# Reworking a nanobody CDR3 against a DjlA-domain protein

Target, a co-chaperone DjlA N-terminal domain-containing protein from Bacteroidota: MPNNRTNKTIAGYHLLMILSAVDYRIGAEEDAVIRDYIVEEFPFRVNLDKQMDIISNLRHDEWENHFQKMMDDFYDDSTEAERDSLLRFAIKLSAADNVITKEENYYLNLLFNAWKPE

Starting nanobody: EVQLVESGGGLVQPGGSLRLSCAASGFTISNYYMSWVRQAPGKGLEWIGRINSDGSTDYNPSLKSLVTISRDNSKNTLYLQMNSLRAEDTATYYCAKVNDYLAAYLGGVFDFEYWGQGTTVTVSS

Computed backbone of the complex, before any changes:
């Protein structure tokens, strides 16, 4: 049967890349940091070059719907500990330059509200 | 419906003082962490400070000597007192309701769920 759910490794990469790329460009430095995290936290290698190309080609008006799907797919494929790990890394990544934009704030709220414990 | 409405902005001379107000509706402000942030023209958001549910305050260290955050629970209103204003304090000032879950990870900086429309302060000689 077809399965169009994205695994947690790919979904996590997409979530983190969108959070880091609020201005339509994904920098090589941010990509490298995110890849190091993904490889360390999730044991299976996937084609992240392909995934970076997919994210880079998203129109900005597609970002919110795509982000929501990736949040759902990650949640469905992950443990609470894995979600907590990704949330902590997302904060580290977003706060790295000591400035959080309104758009970064918006996506962080989407993520945290979607994964808020009961 | 959560709403936050800032007021009290305007033109002020350097060295002057100003008190901003934030009227909240749809929730009780004393049950949540509330923050003030500002955005100068052409710049990113700058966190000013927070008042916690127990009434204690935390401030951006660079602004701590110039600002005081307080609230009036009977009016469901948050205040920002600013003193010794300078040209660099020209900005739009926002009050914000903190997202409790996000705040547990951020430590209370840029952890906002709801924003007001802002009130503009211009410091000009």
């Amino acid at each position: 049967m077809p399965n169009n759910r994205t695994n947690k490794t790919i979904a996590g990469y997409h979530l983190l890349m969108i959070l880091s790329a609020v201005d339509y460009r994904i920098g090589a430095e941010e990509d490298a940091v995110i890849r190091d995290y993904i490889v360390e936290e999730f044991p299976f290698r996937v084609n992240l070059d392909k995934q970076m190309d997919i994210i880079s080609n998203l129109r900005h008006d597609e970002w919110e719907n795509h982000f929501q799907k990736m949040m759902d797919d990650f949640y469905d494929d992950s443990t609470e500990a894995e979600r907590d790990s990704l949330l902590r890394f997302a904060i580290k990544l977003s706060a790295a330059d000591n400035v959080i934009t309104k758009e970064e704030n918006y996506y962080l709220n989407l993520l945290f509200n979607a994964w808020k414990p009961e | 419906e959560v709403q936050l409405v800032e007021s009290g902005g305007g033109l002020v001379q350097p060295g002057g003082s100003l008190r901003l107000s934030c009227a909240a509706s749809g929730f009780t402000i004393s049950n949540y962490y509330m923050s003030w942030v500002r955005q100068a023209p052409g710049k990113g958001l700058e966190w000013i400070g927070r008042i916690n549910s127990d009434g204690s305050t935390d401030y951006n260290p660079s602004l701590k000597s110039l600002v005081t955050i307080s609230r009036d629970n009977s009016k469901n209103t948050l205040y920002l007192q600013m003193n010794s204003l300078r040209a660099e304090d020209t900005a739009t000032y926002y009050c914000a309701k903190v997202n409790d879950y996000l705040a547990a990870y951020l430590g209370g900086v840029f952890d906002f769920e709801y924003w007001g429309q802002g009130t503009t302060v211009t410091v000009s000689s």

The target site comprised a helical face bearing L87, I91, L108 and F112, the polar residues N105, N109 and N113, and loops at 98–100 and 116–118. The binder engaged it mainly through CDR3, where all the swaps lay. Numbering is sequential along each chain, with no antibody scheme. All structures and binding effects here were computed, and none is an experimental finding. Each step was made on, and compared with, the best sequence so far, called the working design.

## Step 1: L102->I + D111->G

With L102->I + D111->G, predicted association with the target improved greatly. Binder I102 kept the leucine's contacts with target L108 and F112. Binder D111 had only grazed target N105, whereas G111 made a backbone hydrogen bond to it, replacing those from binder F110 and W115. Framework L45 and E46 also reached target I100 and V99. Glycine's flexibility may have let the binder settle, though neither swap was isolated. Both were kept.

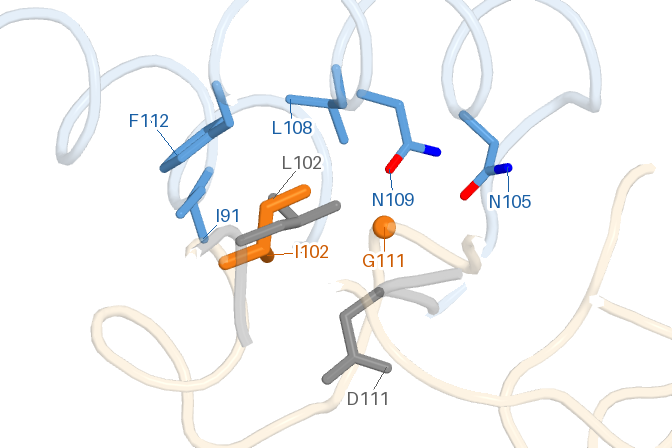
L102->I + D111->G, with old side chains gray, new ones orange, and target residues including N105, L108 and F112 blue. The close-ups each come from a single predicted structure, whose polar contacts are dashed; the text counts only contacts that most of the models share.

## Step 2: Y101->I + A104->R

The modelled interface with Y101->I + A104->R was likely better than the working design's. Binder I101 gave up target L87 but stayed against F112, K116 and P117. Binder Y105 gained target P117 and E118, perhaps using room the ring had vacated. Position 104 made no lasting contact before or after. Both swaps were carried forward.

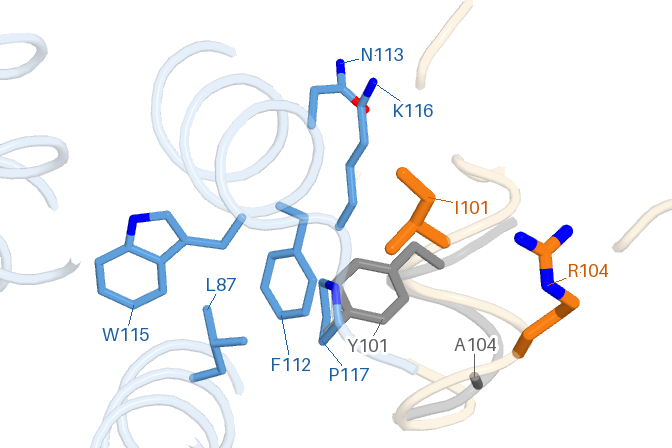
Y101->I + A104->R, shown with target L87, F112, K116 and P117.

## Step 3: I102->F + G111->R

Under I102->F + G111->R, predicted binding was severely impaired. No reliable pose emerged, so new contacts could not explain it. The larger side chains may have crowded target L108, F112 and N105, where their predecessors had sat. Neither was kept.

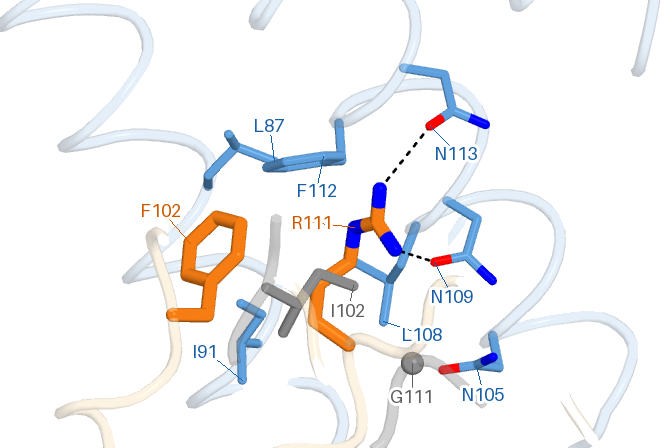
I102->F + G111->R, shown with target N105, L108 and F112.

## Step 4: I101->Y + F110->S

The prediction for I101->Y + F110->S was reduced binding. Binder Y101 regained target L87. Binder F110 had covered target S94, A95 and loop 98–100, but serine merely brushed target N105. Uncovering that patch was a plausible cost, and the pair was dropped.

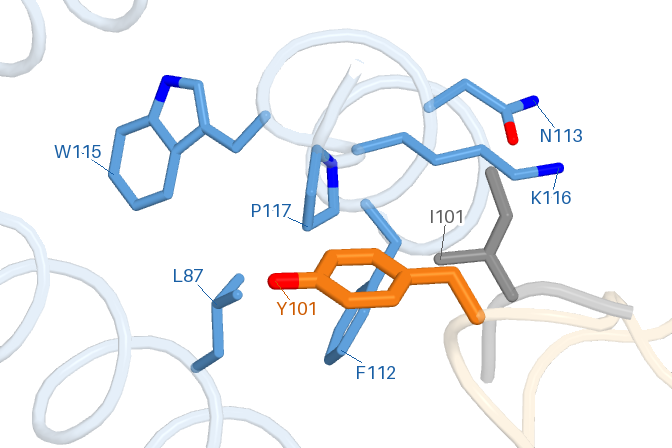
I101->Y, shown with target L87, F112, K116 and P117.

## Step 5: I101->R + I102->Q + Y105->F + E113->L

I101->R + I102->Q + Y105->F + E113->L was likely a large setback. Binder R101 formed a salt bridge with target E118, and binder Q102 hydrogen-bonded to target N109, while binder N99 lost its bonds to target N109 and N113. Binder F105 stayed on the helical face without the hydroxyl bond to target D84, and binder 113 lost its faint contact. The new polar links apparently did not repay what was disturbed. All four were discarded.

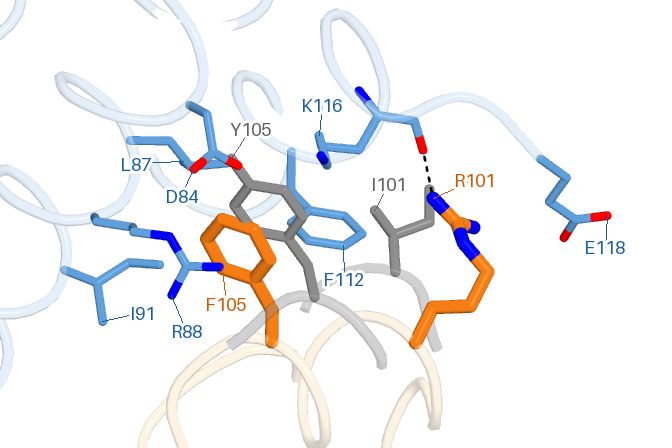
Y105->F + I101->R, shown with target D84, F112, K116 and E118.

## Step 6: I101->Y + G111->V

For predicted binding, I101->Y + G111->V made the binder far inferior to the working design. Binder V111 touched target L108 in place of the glycine's bond to target N105, and binder Y101 retained only target F112. Binder N99 and Y105 lost contacts too, suggesting that the added bulk displaced the loop. The working design stood.

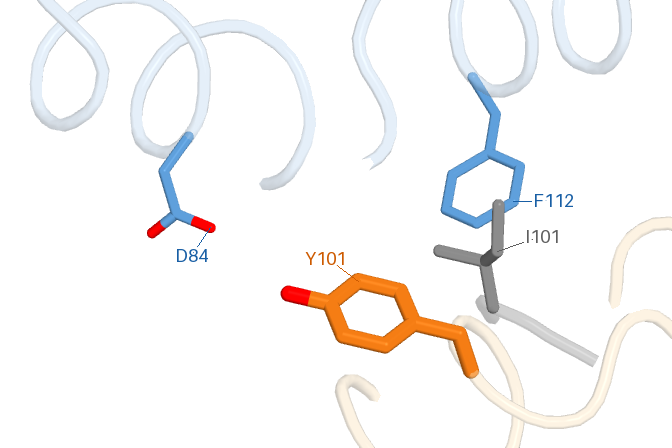
I101->Y near target D84 and F112, with the old binder laid onto the new pose.

## Step 7: I101->T + I102->V + Y105->Q + F112->S

With I101->T + I102->V + Y105->Q + F112->S, modelled association seemed to deteriorate sharply, and the binder could not be placed with confidence. Three of the replaced residues had surrounded target F112, so a loss of hydrophobic cover was one possible cause. The set was dropped.

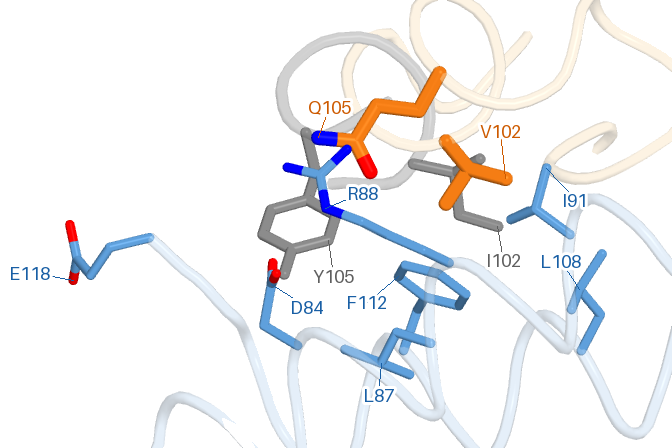
Y105->Q + I102->V, with the variant laid onto the earlier pose near target D84, L87, L108 and F112.

## Step 8: Y105->N + L106->M + F110->W + F112->Y

The computed interface with Y105->N + L106->M + F110->W + F112->Y was much worse than the working design's. Asparagine at binder 105 lost the tyrosine's bond to target D84 and its packing against target L87, F112, P117 and E118. Binder M106, W110 and Y112 stayed engaged, but G111 lost its backbone bond. The missing ring at 105 was a suspect, though not isolated. Nothing was kept.

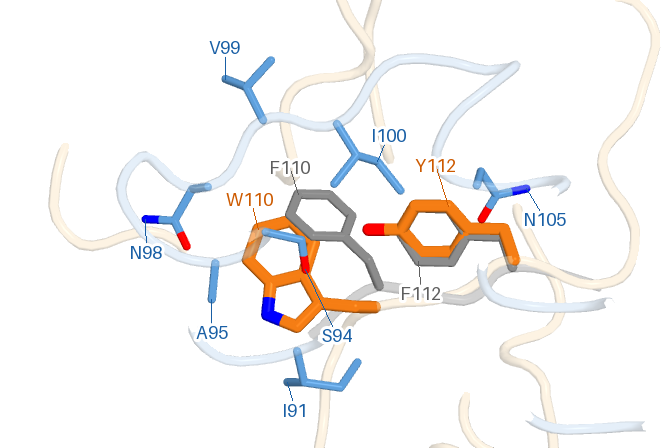
F110->W + F112->Y, shown with target I91, A95, I100 and N105.

## Step 9: D100->P + A103->S + Y105->F + L106->A

Under D100->P + A103->S + Y105->F + L106->A, predicted binding was improved. Binder F105 gave up the hydrogen bond to target D84 but gained target R88 and I91, from which the shortened binder A106 had largely withdrawn. Alanine may have made room for the ring. Binder 100 and 103 had no steady contacts either way, although proline could have stiffened the loop. All four entered the working design.

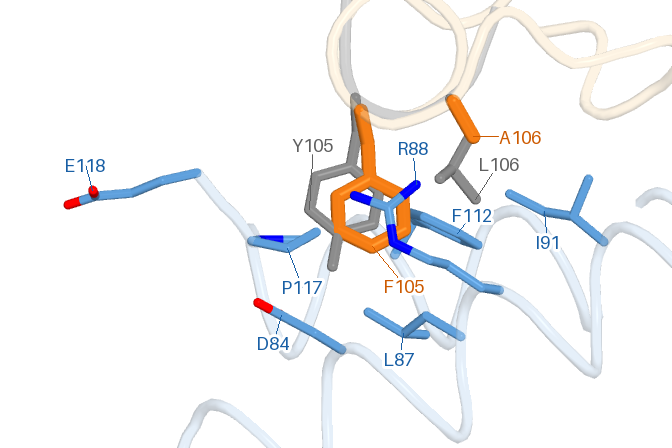
Y105->F + L106->A, shown with target D84, L87, R88, I91 and F112.

## Step 10: I101->Y + F105->Y

I101->Y + F105->Y was predicted to reduce binding. Binder Y105 recovered the bond to target D84 but left target P117, Y101 added target L87, and binder V109 slipped off target A95. Two tyrosines may have fitted this largely nonpolar patch less comfortably, despite the extra hydrogen bond. Both were rejected.

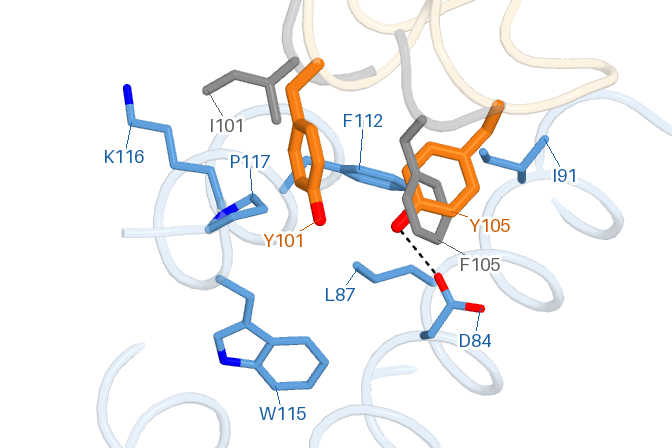
F105->Y + I101->Y, shown with target D84, L87, F112 and P117.

## Step 11: I102->P + F112->I

I102->P + F112->I was likely a major setback, and there was no trustworthy pose to read. Proline restricts the backbone and removes an amide hydrogen, while a branched residue at binder 112 might have disturbed its backbone bonds to target N105 and N109. Both explanations remained guesses, and neither swap was kept.

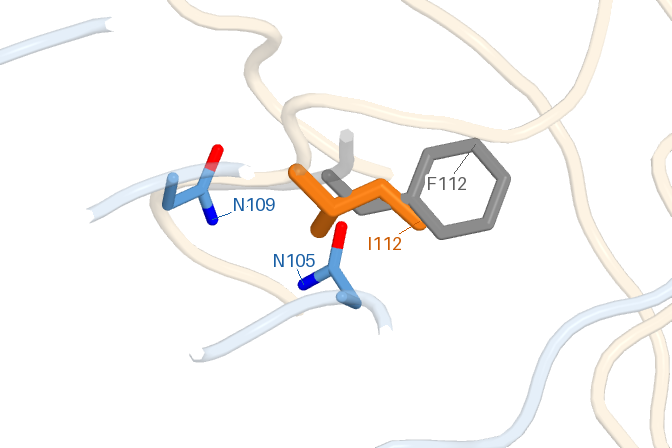
Binder F112->I, shown with target N105 and N109.

## Step 12: N99->S + V109->F

In expected binding, N99->S + V109->F left the binder far below the working design. Binder N99 had hydrogen-bonded to target N109 and N113, whereas serine scarcely reached the former. Binder F109 lay against target A95, as valine had. Serine was probably too short for the polar bridge, though the new ring could have contributed. The pair was discarded.

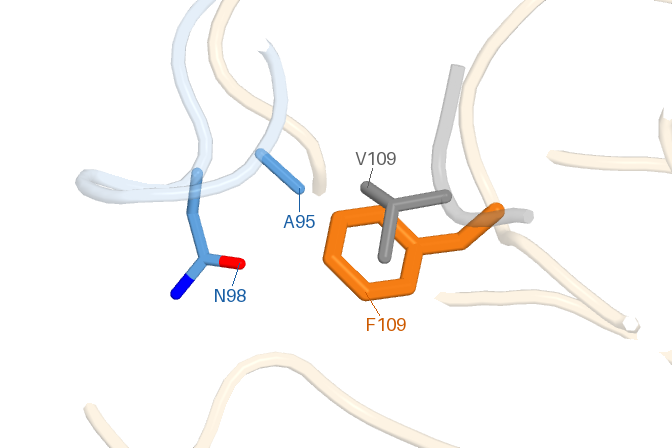
V109->F, shown with target A95 and N98.

## Step 13: I101->Y + F112->Y

With I101->Y + F112->Y, computed association seemed to deteriorate. Binder Y112 reproduced the phenylalanine's contacts. Binder Y101 again reached target L87, while binder F105 lost target D84 and P117 and V109 lost target A95. This suggested competition between the rings at 101 and 105. The working design was unchanged.

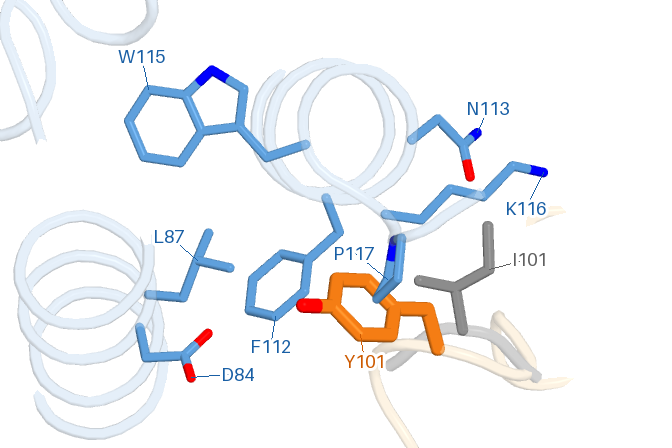
I101->Y, shown with target D84, L87, F112 and P117.

## Step 14: I101->L + R104->W + F110->G + E113->T

The predicted interface with I101->L + R104->W + F110->G + E113->T was far worse, and the pose was too uncertain to show why. Binder 104 and 113 had made little or no contact, so removing the F110 ring from target loop 98–100 seemed a likelier cause. None was retained.

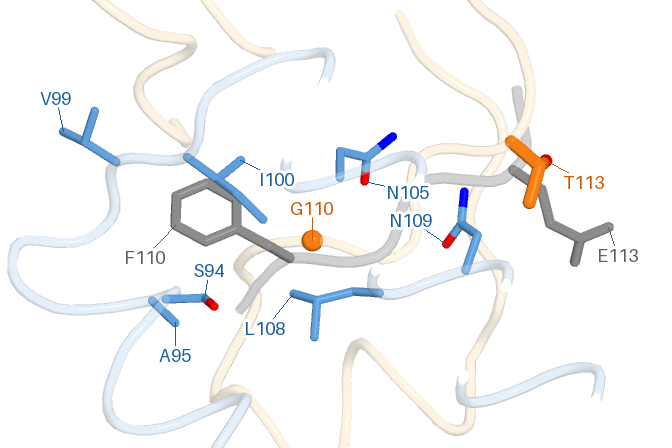
F110->G + E113->T, shown with target A95, V99, I100 and N109.

## Step 15: I102->V + F110->Y

Under I102->V + F110->Y, modelled binding was impaired. Binder V102 still met target F112. Binder Y110 hydrogen-bonded to the backbone of target N98 but lost target S94 and V99, and framework W47 stopped packing against N98. Accommodating the hydroxyl may have cost more than its bond returned. Both swaps were dropped.

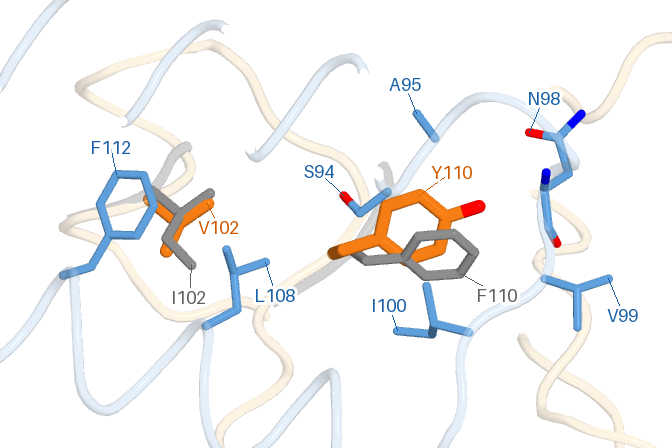
F110->Y + I102->V, shown with target S94, N98, V99 and F112.

## The resulting design

The best design came from step 9, carrying the swaps of steps 1, 2 and 9. It ranked far above the start, with a confidently predicted interface.

Final nanobody: EVQLVESGGGLVQPGGSLRLSCAASGFTISNYYMSWVRQAPGKGLEWIGRINSDGSTDYNPSLKSLVTISRDNSKNTLYLQMNSLRAEDTATYYCAKVNPIISRFAGGVFGFEYWGQGTTVTVSS

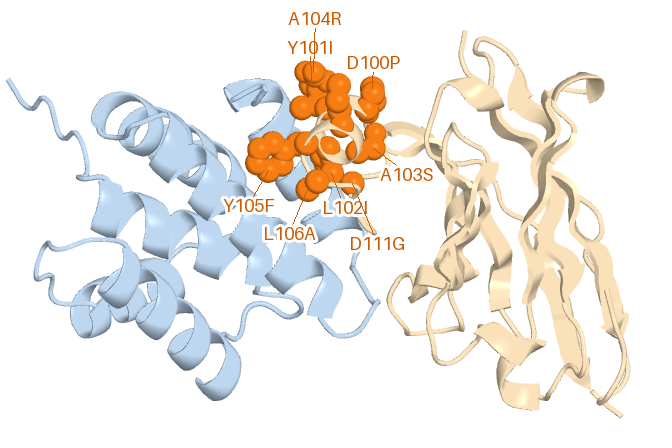
The final complex, with the target pale blue, the binder pale orange, and side chains that differ from the start as orange spheres.

## What this target wants from a binder

The predictions favored compact hydrophobic cover around target F112: isoleucines at binder 101 and 102, and an aromatic ring at 105, best as phenylalanine alongside a small residue at 106. Binder F110 covered a second patch at target S94, A95 and loop 98–100, while framework L45 and W47 paired with that loop's backbone.

Between the patches, the favored designs satisfied the target's asparagines. Binder N99 bridged target N109 and N113, the backbone of binder G111 bonded to target N105, and that of binder F112 bonded to both N105 and N109.

The predictions disfavored variants with tyrosine at binder 101, bulky, polar or proline residues at 102, no ring at 105, larger side chains at 111, or replacements for N99 or F110. Added hydrogen bonds or a salt bridge did not ensure a gain. Because swaps always came in groups, these preferences for single positions remain inferences.